A binder for the Impact N-terminal domain-containing protein of a Marinimicrobia bacterium faces a chemically mixed surface. The site spans helices, strands and loops, with aromatic and aliphatic side chains lying among charges of both signs. The problem is to cover the nonpolar groups while leaving their polar neighbours either a partner or access to water.

Target sequence: MNLVTPSQSWSFSFKVKQSRFISYLRQCETGSDFKSWLSQLRKDHYDASHICWAYRIQDGSQLEHHSSDAGEPSGTAGQPILKAMKQINLVQCGLAVARYFGGTKLGKRGLIDAYGTAARNVIDQTTLIEWVRKERYLITCPIQYYGDLSRALLQTGGKILDDQSSNDLKWIVEIKTGMISDLIKIVRTVTKGEGDLDRV

Starting binder, an 84-residue minibinder: MSPEERRAEIEARRAEIEARVDEIAAEMRELFDEYVRLRLAEVATGDSEELERLRAEREEKLQRNRELFEEFMRLNDELDRLEQ

Co-folded model of the target and the binder:
């Protein structure tokens, strides 16, 4: 599965039936990043009728995704936004749409179409780059394997985030999810069964 | 022209515009499906010549979407005028 993420923030604006829709797409590393960004959007658009949104964020081993209709009828805003993001495998970002009501009701179908249009068009205009899911592991083993395991870790593309070694080897490593099987086999082989991995 | 006849003309034009707006929305959704396919293929390819072809096709889809979107906006503006 090829996951993608926006490289920069983008926006898109249009009108339908006198309502103005302004969509925003921004990279977010965590739910906290999204909440901070949404808070800023609410300040910038304090007079908007609604600010509807969705996000998809890999946090640890789980992909977290949520959406909000923000007072629009159920299923008319957040779901169309989230659907567009899912279609392109868009992660580590949030998409928000501010609506300024223009006095003409769009109906449920019209709202679904408008919010979907806002989401799809800001995605169209955004530079998307590949995003690769990674996980973190604690590796422990006798210290004599340090050199061999360092070389082996490099071959898997794994990265040492924190080296806590002293009398024994103790690493926090980060590795692409698709390489976890290989990492497990290599640690077992290099350390002759004396090494352990624990997900962190 | 009678008030009844004018009302019927306005309603007929509204229906015509709404039908075209629905058509455009459907075409833009189809273009997005193609855009998704092309963007995912661009990420997956290692061949620079294929990448250039994929990007050119994607730009054609984006241009068609912009043309449809401009018509969508014009038609919605006309609907707003008919409401007055």
């Amino acid at each position: 599965m090829n996951l993608v993420t926006p490289s920069q923030s983008w926006s898109f604006s249009f009108k339908v039936k006198q309502s103005r829709f302004i969509s925003y797409l921004r990279q977010c590393e965590t739910g906290s990043d999204f909440k901070s960004w949404l808070s800023q959007l609410r300040k910038d658009h304090y007079d908007a009728s609604h600010i509807c949104w969705a996000y998809r964020i890999q946090d640890g081993s789980q992909l977290e995704h949520h959406s909000s209709d923000a007072g629009e009828p159920s299923g008319t805003a957040g779901q169309p936004i989230l659907k567009a993001m899912k279609q392109i495998n868009l992660v580590q970002c949030g998409l928000a749409v501010a609506r300024y009501f223009g006095g003409t009701k769009l109906g449920k179908r019209g709202l679904i179409d408008a919010y979907g249009t806002a989401a799809r068009n800001v995605i169209d205009q955004t530079t998307l780059i590949e995003w690769v899911r990674k996980e973190r592991y604690l590796i422990t083993c006798p210290i004599q394997y340090y050199g061999d395991l360092s070389r082996a870790l490099l071959q898997t593309g794994g990265k040492i985030l924190d080296d806590q070694s002293s009398n024994d080897l103790k690493w926090i490593v980060e590795i692409k999810t698709g390489m976890i099987s290989d990492l497990i086999k290599i640690v077992r082989t290099v350390t002759k069964g004396e090494g352990d991995l624990d997900r962190v | 022209m009678s008030p009844e006849e004018r009302r019927a003309e306005i309603e007929a034009r509204r229906a015509e515009i709404e039908a075209r707006v629905d058509e455009i929305a459907a075409e833009m959704r189809e273009l997005f499906d193609e855009y998704v396919r092309l963007r995912l293929a661009e990420v997956a390819t290692g061949d620079s010549e294929e990448l250039e072809r994929l990007r050119a096709e994607r730009e054609e889809k984006l241009q068609r979407n912009r043309e449809l979107f401009e018509e969508f906006m014009r038609l919605n503006d006309e609907l707003d005028r008919l409401e007055q």

The binder's first helix lies against the helical part of the site, around target Q87, I88 and R120. Its second runs from target D124 and N121 to the strand bearing F12, F14 and V16. Each trial is compared with the parent, the best design up to that point. All structures and binding effects described here are computed predictions, and none is an experimental measurement.

## Trial 1: D80R

D80R, near the end of the second helix, scores below the parent and is dropped. The aspartate only grazes target K17 and Q18, and the arginine variant cannot be placed reliably. Repulsion between the new positive charge and target K17 is a plausible cause.

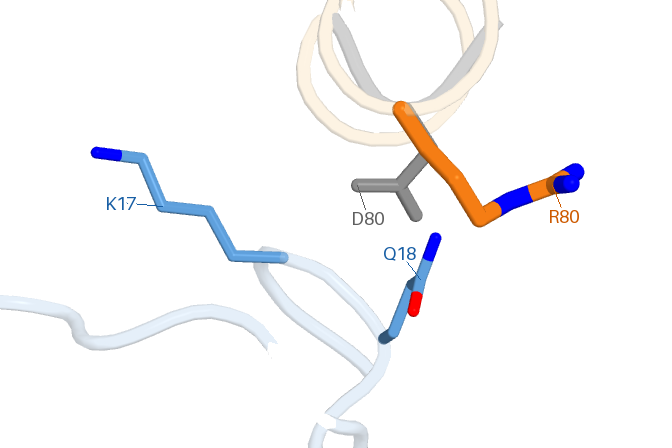
D80R, with the variant laid onto the parent's pose, showing the old side chain in gray, the new one in orange and target K17 and Q18 in blue. Here and below, any dashes link polar atoms that lie close in one sampled model; the text follows the consensus of the predictions, so the two can differ.

## Trial 2: V43L

V43L, in the first helix, scores above the parent and is carried forward. Valine rests against target N2 and E130. Leucine keeps only the N2 contact, but nearby binder L40 now meets target I88. The benefit may come from this adjusted packing, or from leucine's greater tendency to form a helix.

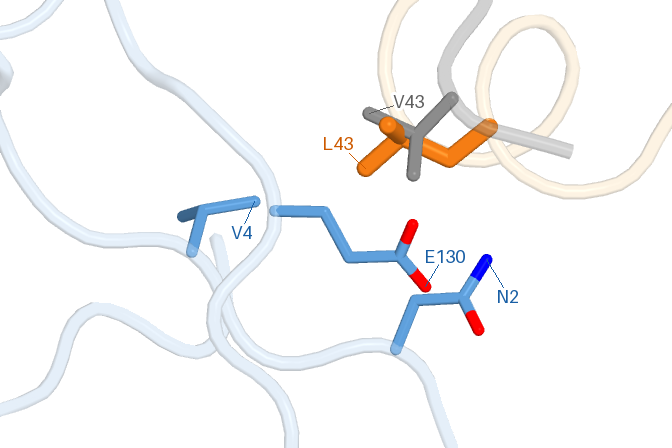
V43L beside target N2, V4 and E130.

## Trial 3: L43T

With L43T the design scores below the parent, so leucine stays. Threonine makes a hydrogen bond to target N2 where leucine simply packed, and binder L40 loses touch with target I88. A surface hydrogen bond competes with water and probably does not repay the lost nonpolar contact.

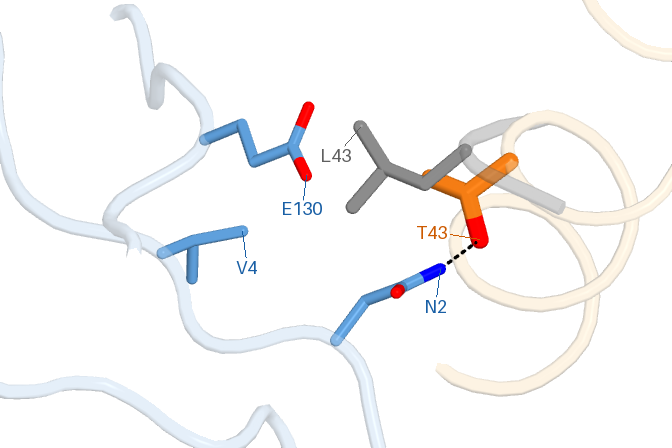
L43T with target N2, V4 and E130.

## Trial 4: F32S

F32S scores far below the parent and is discarded. From the first helix, the phenylalanine reaches target Q87, R120, I123 and D124, bridging two helical stretches of the site. The serine variant has no dependable pose, which suggests that a small hydroxyl cannot replace the ring's broad nonpolar surface.

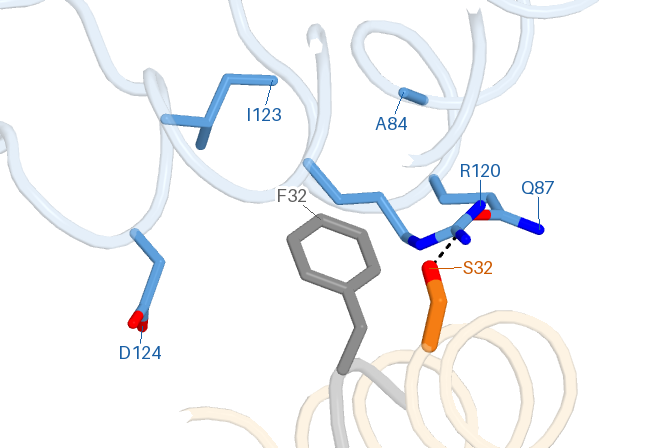
F32S among target A84, Q87, R120, I123 and D124.

## Trial 5: D80A

The change D80A scores above the parent and is kept alongside L43. The aspartate only brushes target Q18, whereas alanine lies against target K17. Binder L79 also meets that lysine, and binder E83 forms a salt bridge with it. Elsewhere, binder R29 parts from the like-charged target R120, and binder F72 from target F14.

Lysine offers a hydrocarbon stem as well as a charged tip. A small, helix-favoring residue seems to let this end of the binder engage both.

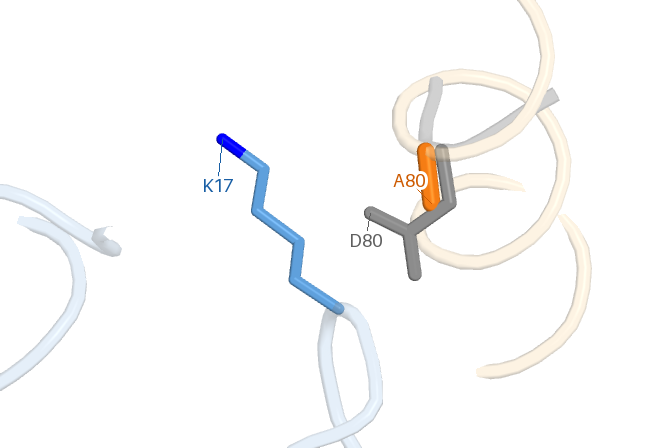
D80A beside target K17, with the old binder laid onto the new pose.

## Trial 6: N65R

N65R, in the second helix, scores far below the parent and is not kept. Asparagine makes a hydrogen bond to target N121. Arginine retains such a bond and adds a salt bridge to target D124, while binder A25 gains contact with target D113. However, the new charge also sits close to target R120. That repulsion, perhaps with the cost of confining a long side chain, may outweigh the gains.

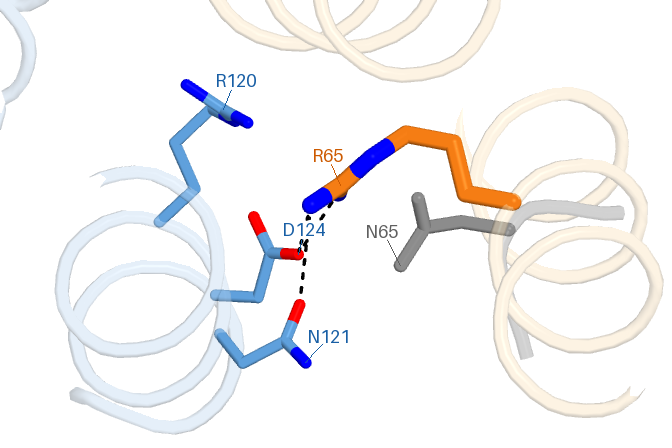
N65R with target R120, N121 and D124.

## Trial 7: R29I

R29I scores level with the parent, which stays in place. The salt bridge from this first-helix arginine to target D113 disappears, and isoleucine merely skims target R120. Binder Y35 gains contact with target I88. The ion pair apparently brings little net benefit, or the new packing offsets its loss.

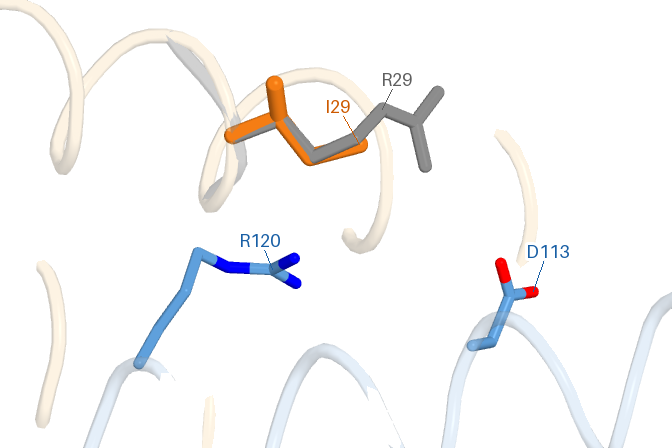
R29I near target D113 and R120.

## Trial 8: F32M

The F32M variant scores far below the parent, and phenylalanine is retained. The ring lies against target Q87, R120 and I123, while the methionine variant yields no trustworthy placement. Taken with the serine result, this suggests that hydrophobicity alone is insufficient here and that the flat, rigid shape of the ring matters.

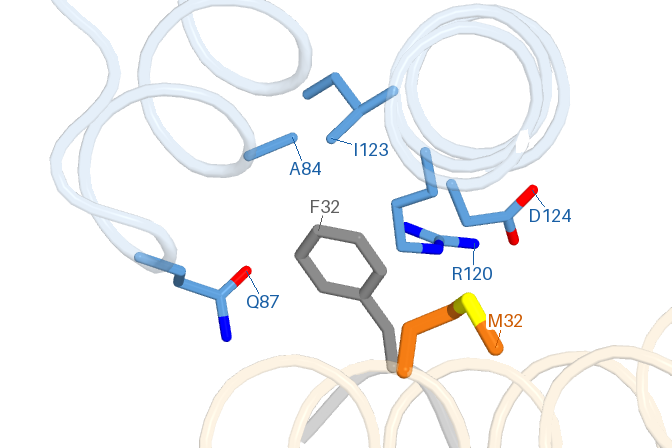
F32M, with the variant laid onto the parent's pose, among target A84, Q87, R120, I123 and D124.

## Trial 9: D33A and F69L

Together, D33A and F69L score far above the parent, and both are carried forward. In the first helix, D33 gives up a hydrogen bond to target Q87, and alanine makes no lasting contact. In the second, leucine keeps the phenylalanine's contacts with target F12 and F14 but not with T117. Binder Y35 gains contact with target I88.

Leucine may fit the two target rings more comfortably, and alanine may steady the helix or avoid the cost of partly burying a carboxylate. Neither change is tested alone, so the credit cannot be assigned.

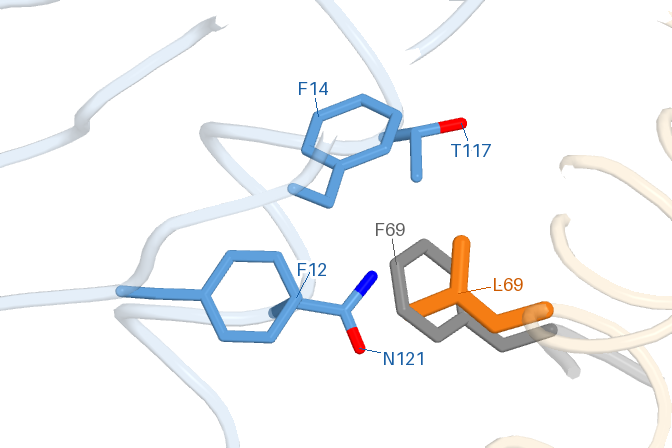
F69L with target F12, F14, T117 and N121.

## Trial 10: N76Y

N76Y scores about the same as the parent and is not adopted. The asparagine, in the second helix, lies against target V16 and K17. Tyrosine keeps both contacts and extends to target L106. There appears to be room for a ring, but the extra reach brings no predicted advantage.

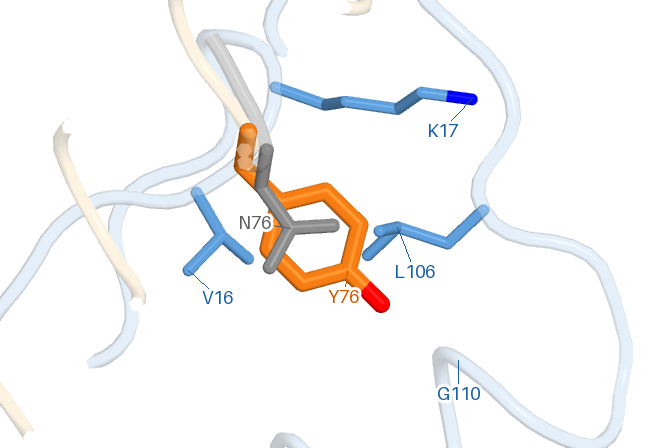
N76Y beside target V16, K17, L106 and G110.

## Trial 11: R39M

With R39M the design scores on a par with the parent, so arginine remains. Both side chains reach from the first helix to target I88. This contact probably depends on the hydrocarbon portion of arginine, which methionine can imitate, more than on its charge.

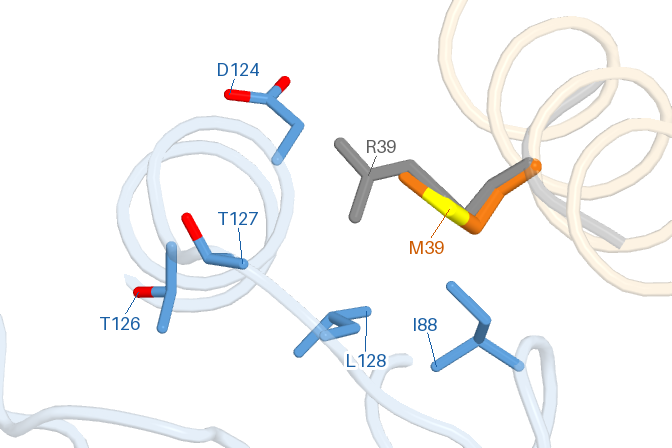
R39M with target I88, D124, T126, T127 and L128.

## Trial 12: V36L and E83Q

The pair V36L and E83Q scores below the parent and is dropped. Valine, in the first helix, touches target Q87 and I88, while leucine touches only I88. At the end of the second helix, glutamine replaces the salt bridge to target K17 with a glancing contact. Binder F32 gains contact with target D124. The lost ion pair, the larger residue at position 36 or both could be responsible.

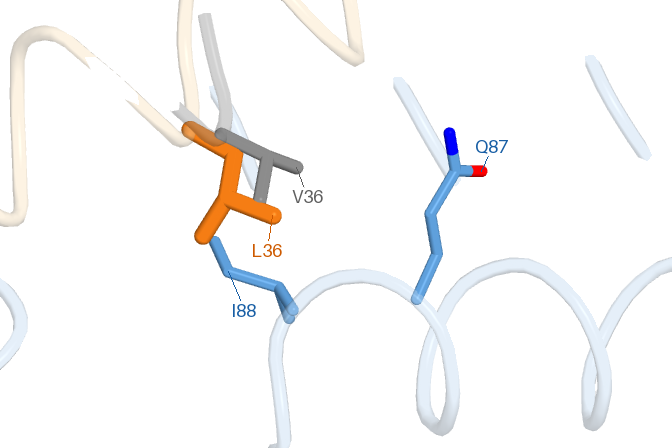
V36L against target Q87 and I88.

## Trial 13: N65S

N65S scores level with the parent, which is retained. The hydrogen bond to target N121 is lost, and serine finds no steady partner. That bond therefore seems dispensable, and the earlier arginine result more likely reflects added charge or bulk than any need for asparagine.

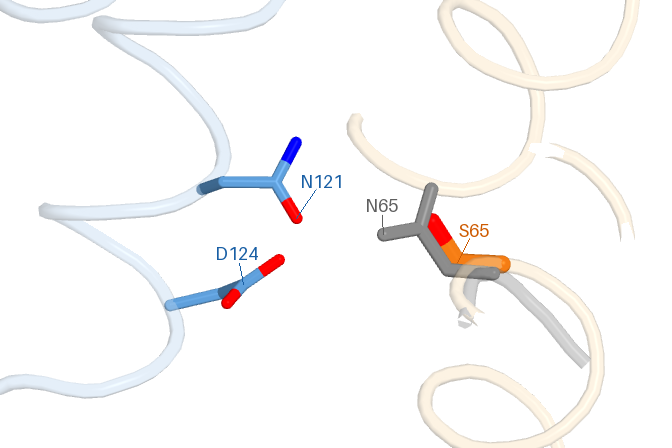
N65S near target N121 and D124.

## Trial 14: Y35W and L69Y

Combining Y35W with L69Y gives a design that scores far below the parent, and neither change is kept. In the first helix, tryptophan keeps the tyrosine's contacts with target I88 and D124 and adds I123 and L128. At binder position 69, tyrosine holds target F14 but loses F12.

The indole may crowd its surroundings, or the new hydroxyl may sit poorly against the aromatic patch. The trial cannot separate these possibilities.

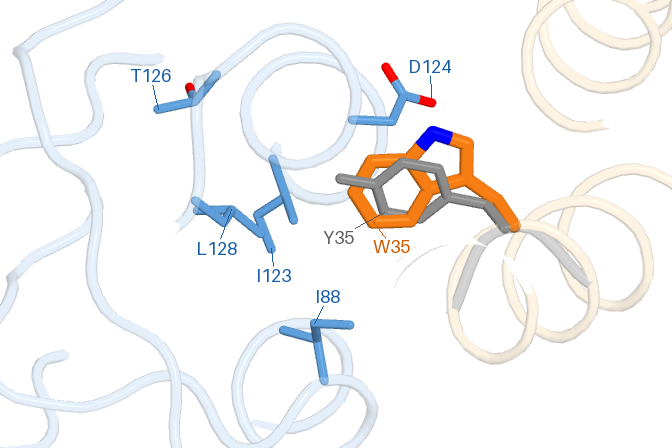
Y35W among target I88, I123, D124, T126 and L128.

## Trial 15: R29L and A80V

R29L with A80V scores about even with the parent and is not carried forward. Leucine trades the salt bridge to target D113 for packing against target R120. Valine keeps alanine's contact with target K17 and adds T104. Opposing effects could cancel, but the result agrees with R29I in suggesting that the D113 salt bridge is replaceable.

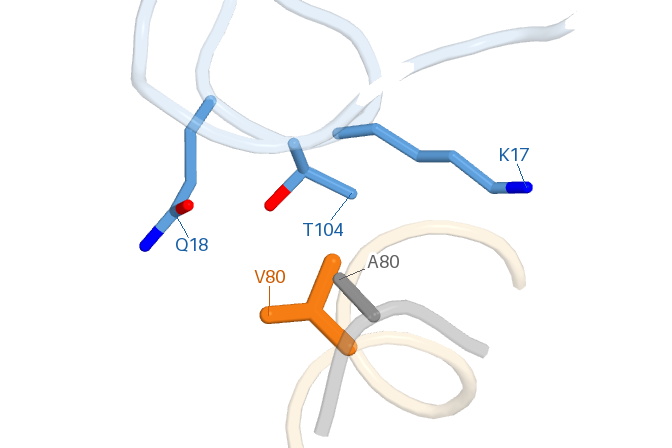
A80V with target K17, Q18 and T104.

## Trial 16: L43S

L43S scores far below the parent and is discarded. In this parent, leucine makes only faint contact with target V4, L128 and E130, yet the serine variant cannot be positioned with confidence. Those contacts do not explain so large an effect. Leucine may support the helix or its local packing, which would also fit its advantage over valine and threonine.

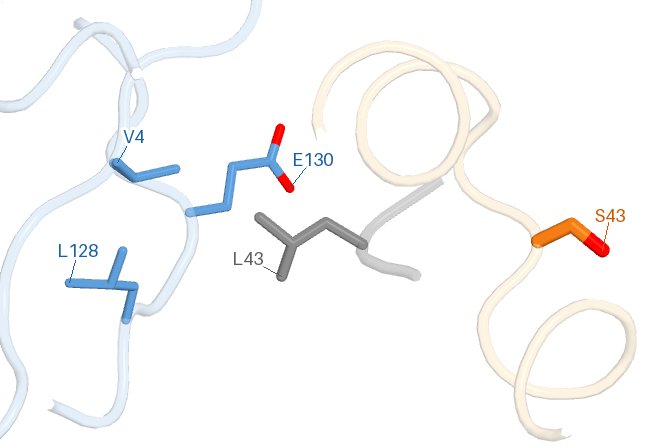
L43S, with the variant laid onto the parent's pose, near target V4, L128 and E130.

## Trial 17: V36S

V36S scores much the same as the parent, so valine stays. Serine keeps the contact with target I88 and loses that with Q87. Binder Y35 leaves target I88 and forms a hydrogen bond to the backbone of target D124, while binder R39 forms one to the backbone of target I123. These adjustments may compensate for the smaller side chain.

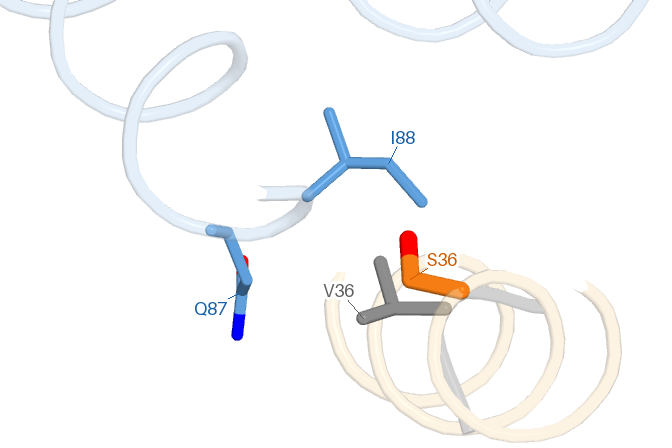
V36S beside target Q87 and I88.

## The final design

The best design is the one from trial 9, carrying D33A, V43L, F69L and D80A. It scores far above the starting binder, and its interface is predicted with confidence.

Final sequence: MSPEERRAEIEARRAEIEARVDEIAAEMRELFAEYVRLRLAELATGDSEELERLRAEREEKLQRNRELLEEFMRLNDELARLEQ

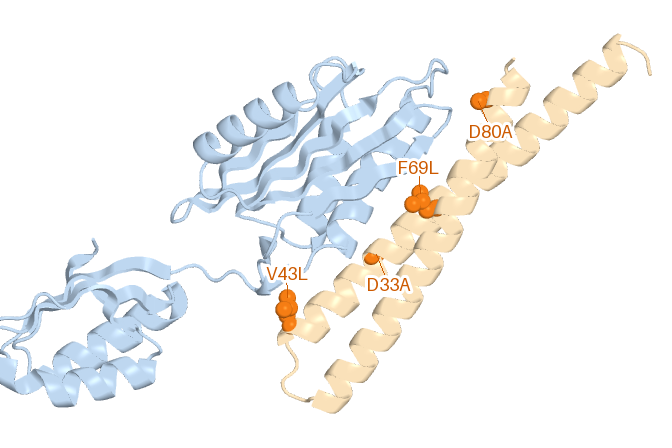
The whole final complex, with the target in pale blue, the binder in pale orange and the side chains that differ from the start as orange spheres.

## What the target wants from a binder

On the binder's first helix, the predictions favor phenylalanine at position 32, set among target A84, Q87, R120 and I123. Neither serine nor methionine substitutes for it. They also favor leucine at 43 over valine, threonine and serine, although it makes little direct contact. Between these positions, binder Y35, V36 and R39 cover target I88, with serine tolerated at 36 and methionine at 39.

On the second helix, the favored design places leucine at 69 against target F12 and F14, a preference seen only together with alanine at 33. A small nonpolar residue is favored at 80, where alanine joins binder N76, L79 and E83 around target K17. The E83 salt bridge may contribute, but its removal is not tested alone.

The predictions weigh against arginine at binder 65 or 80, near target R120 and K17 respectively, and against the pairs Y35W with L69Y and V36L with E83Q. The polar links from binder 29 and 65 can each be given up at little predicted cost, and a larger residue at 76 brings no gain. Overall, modelled binding favors well-fitted nonpolar side chains, with no added positive charge beside the target's own.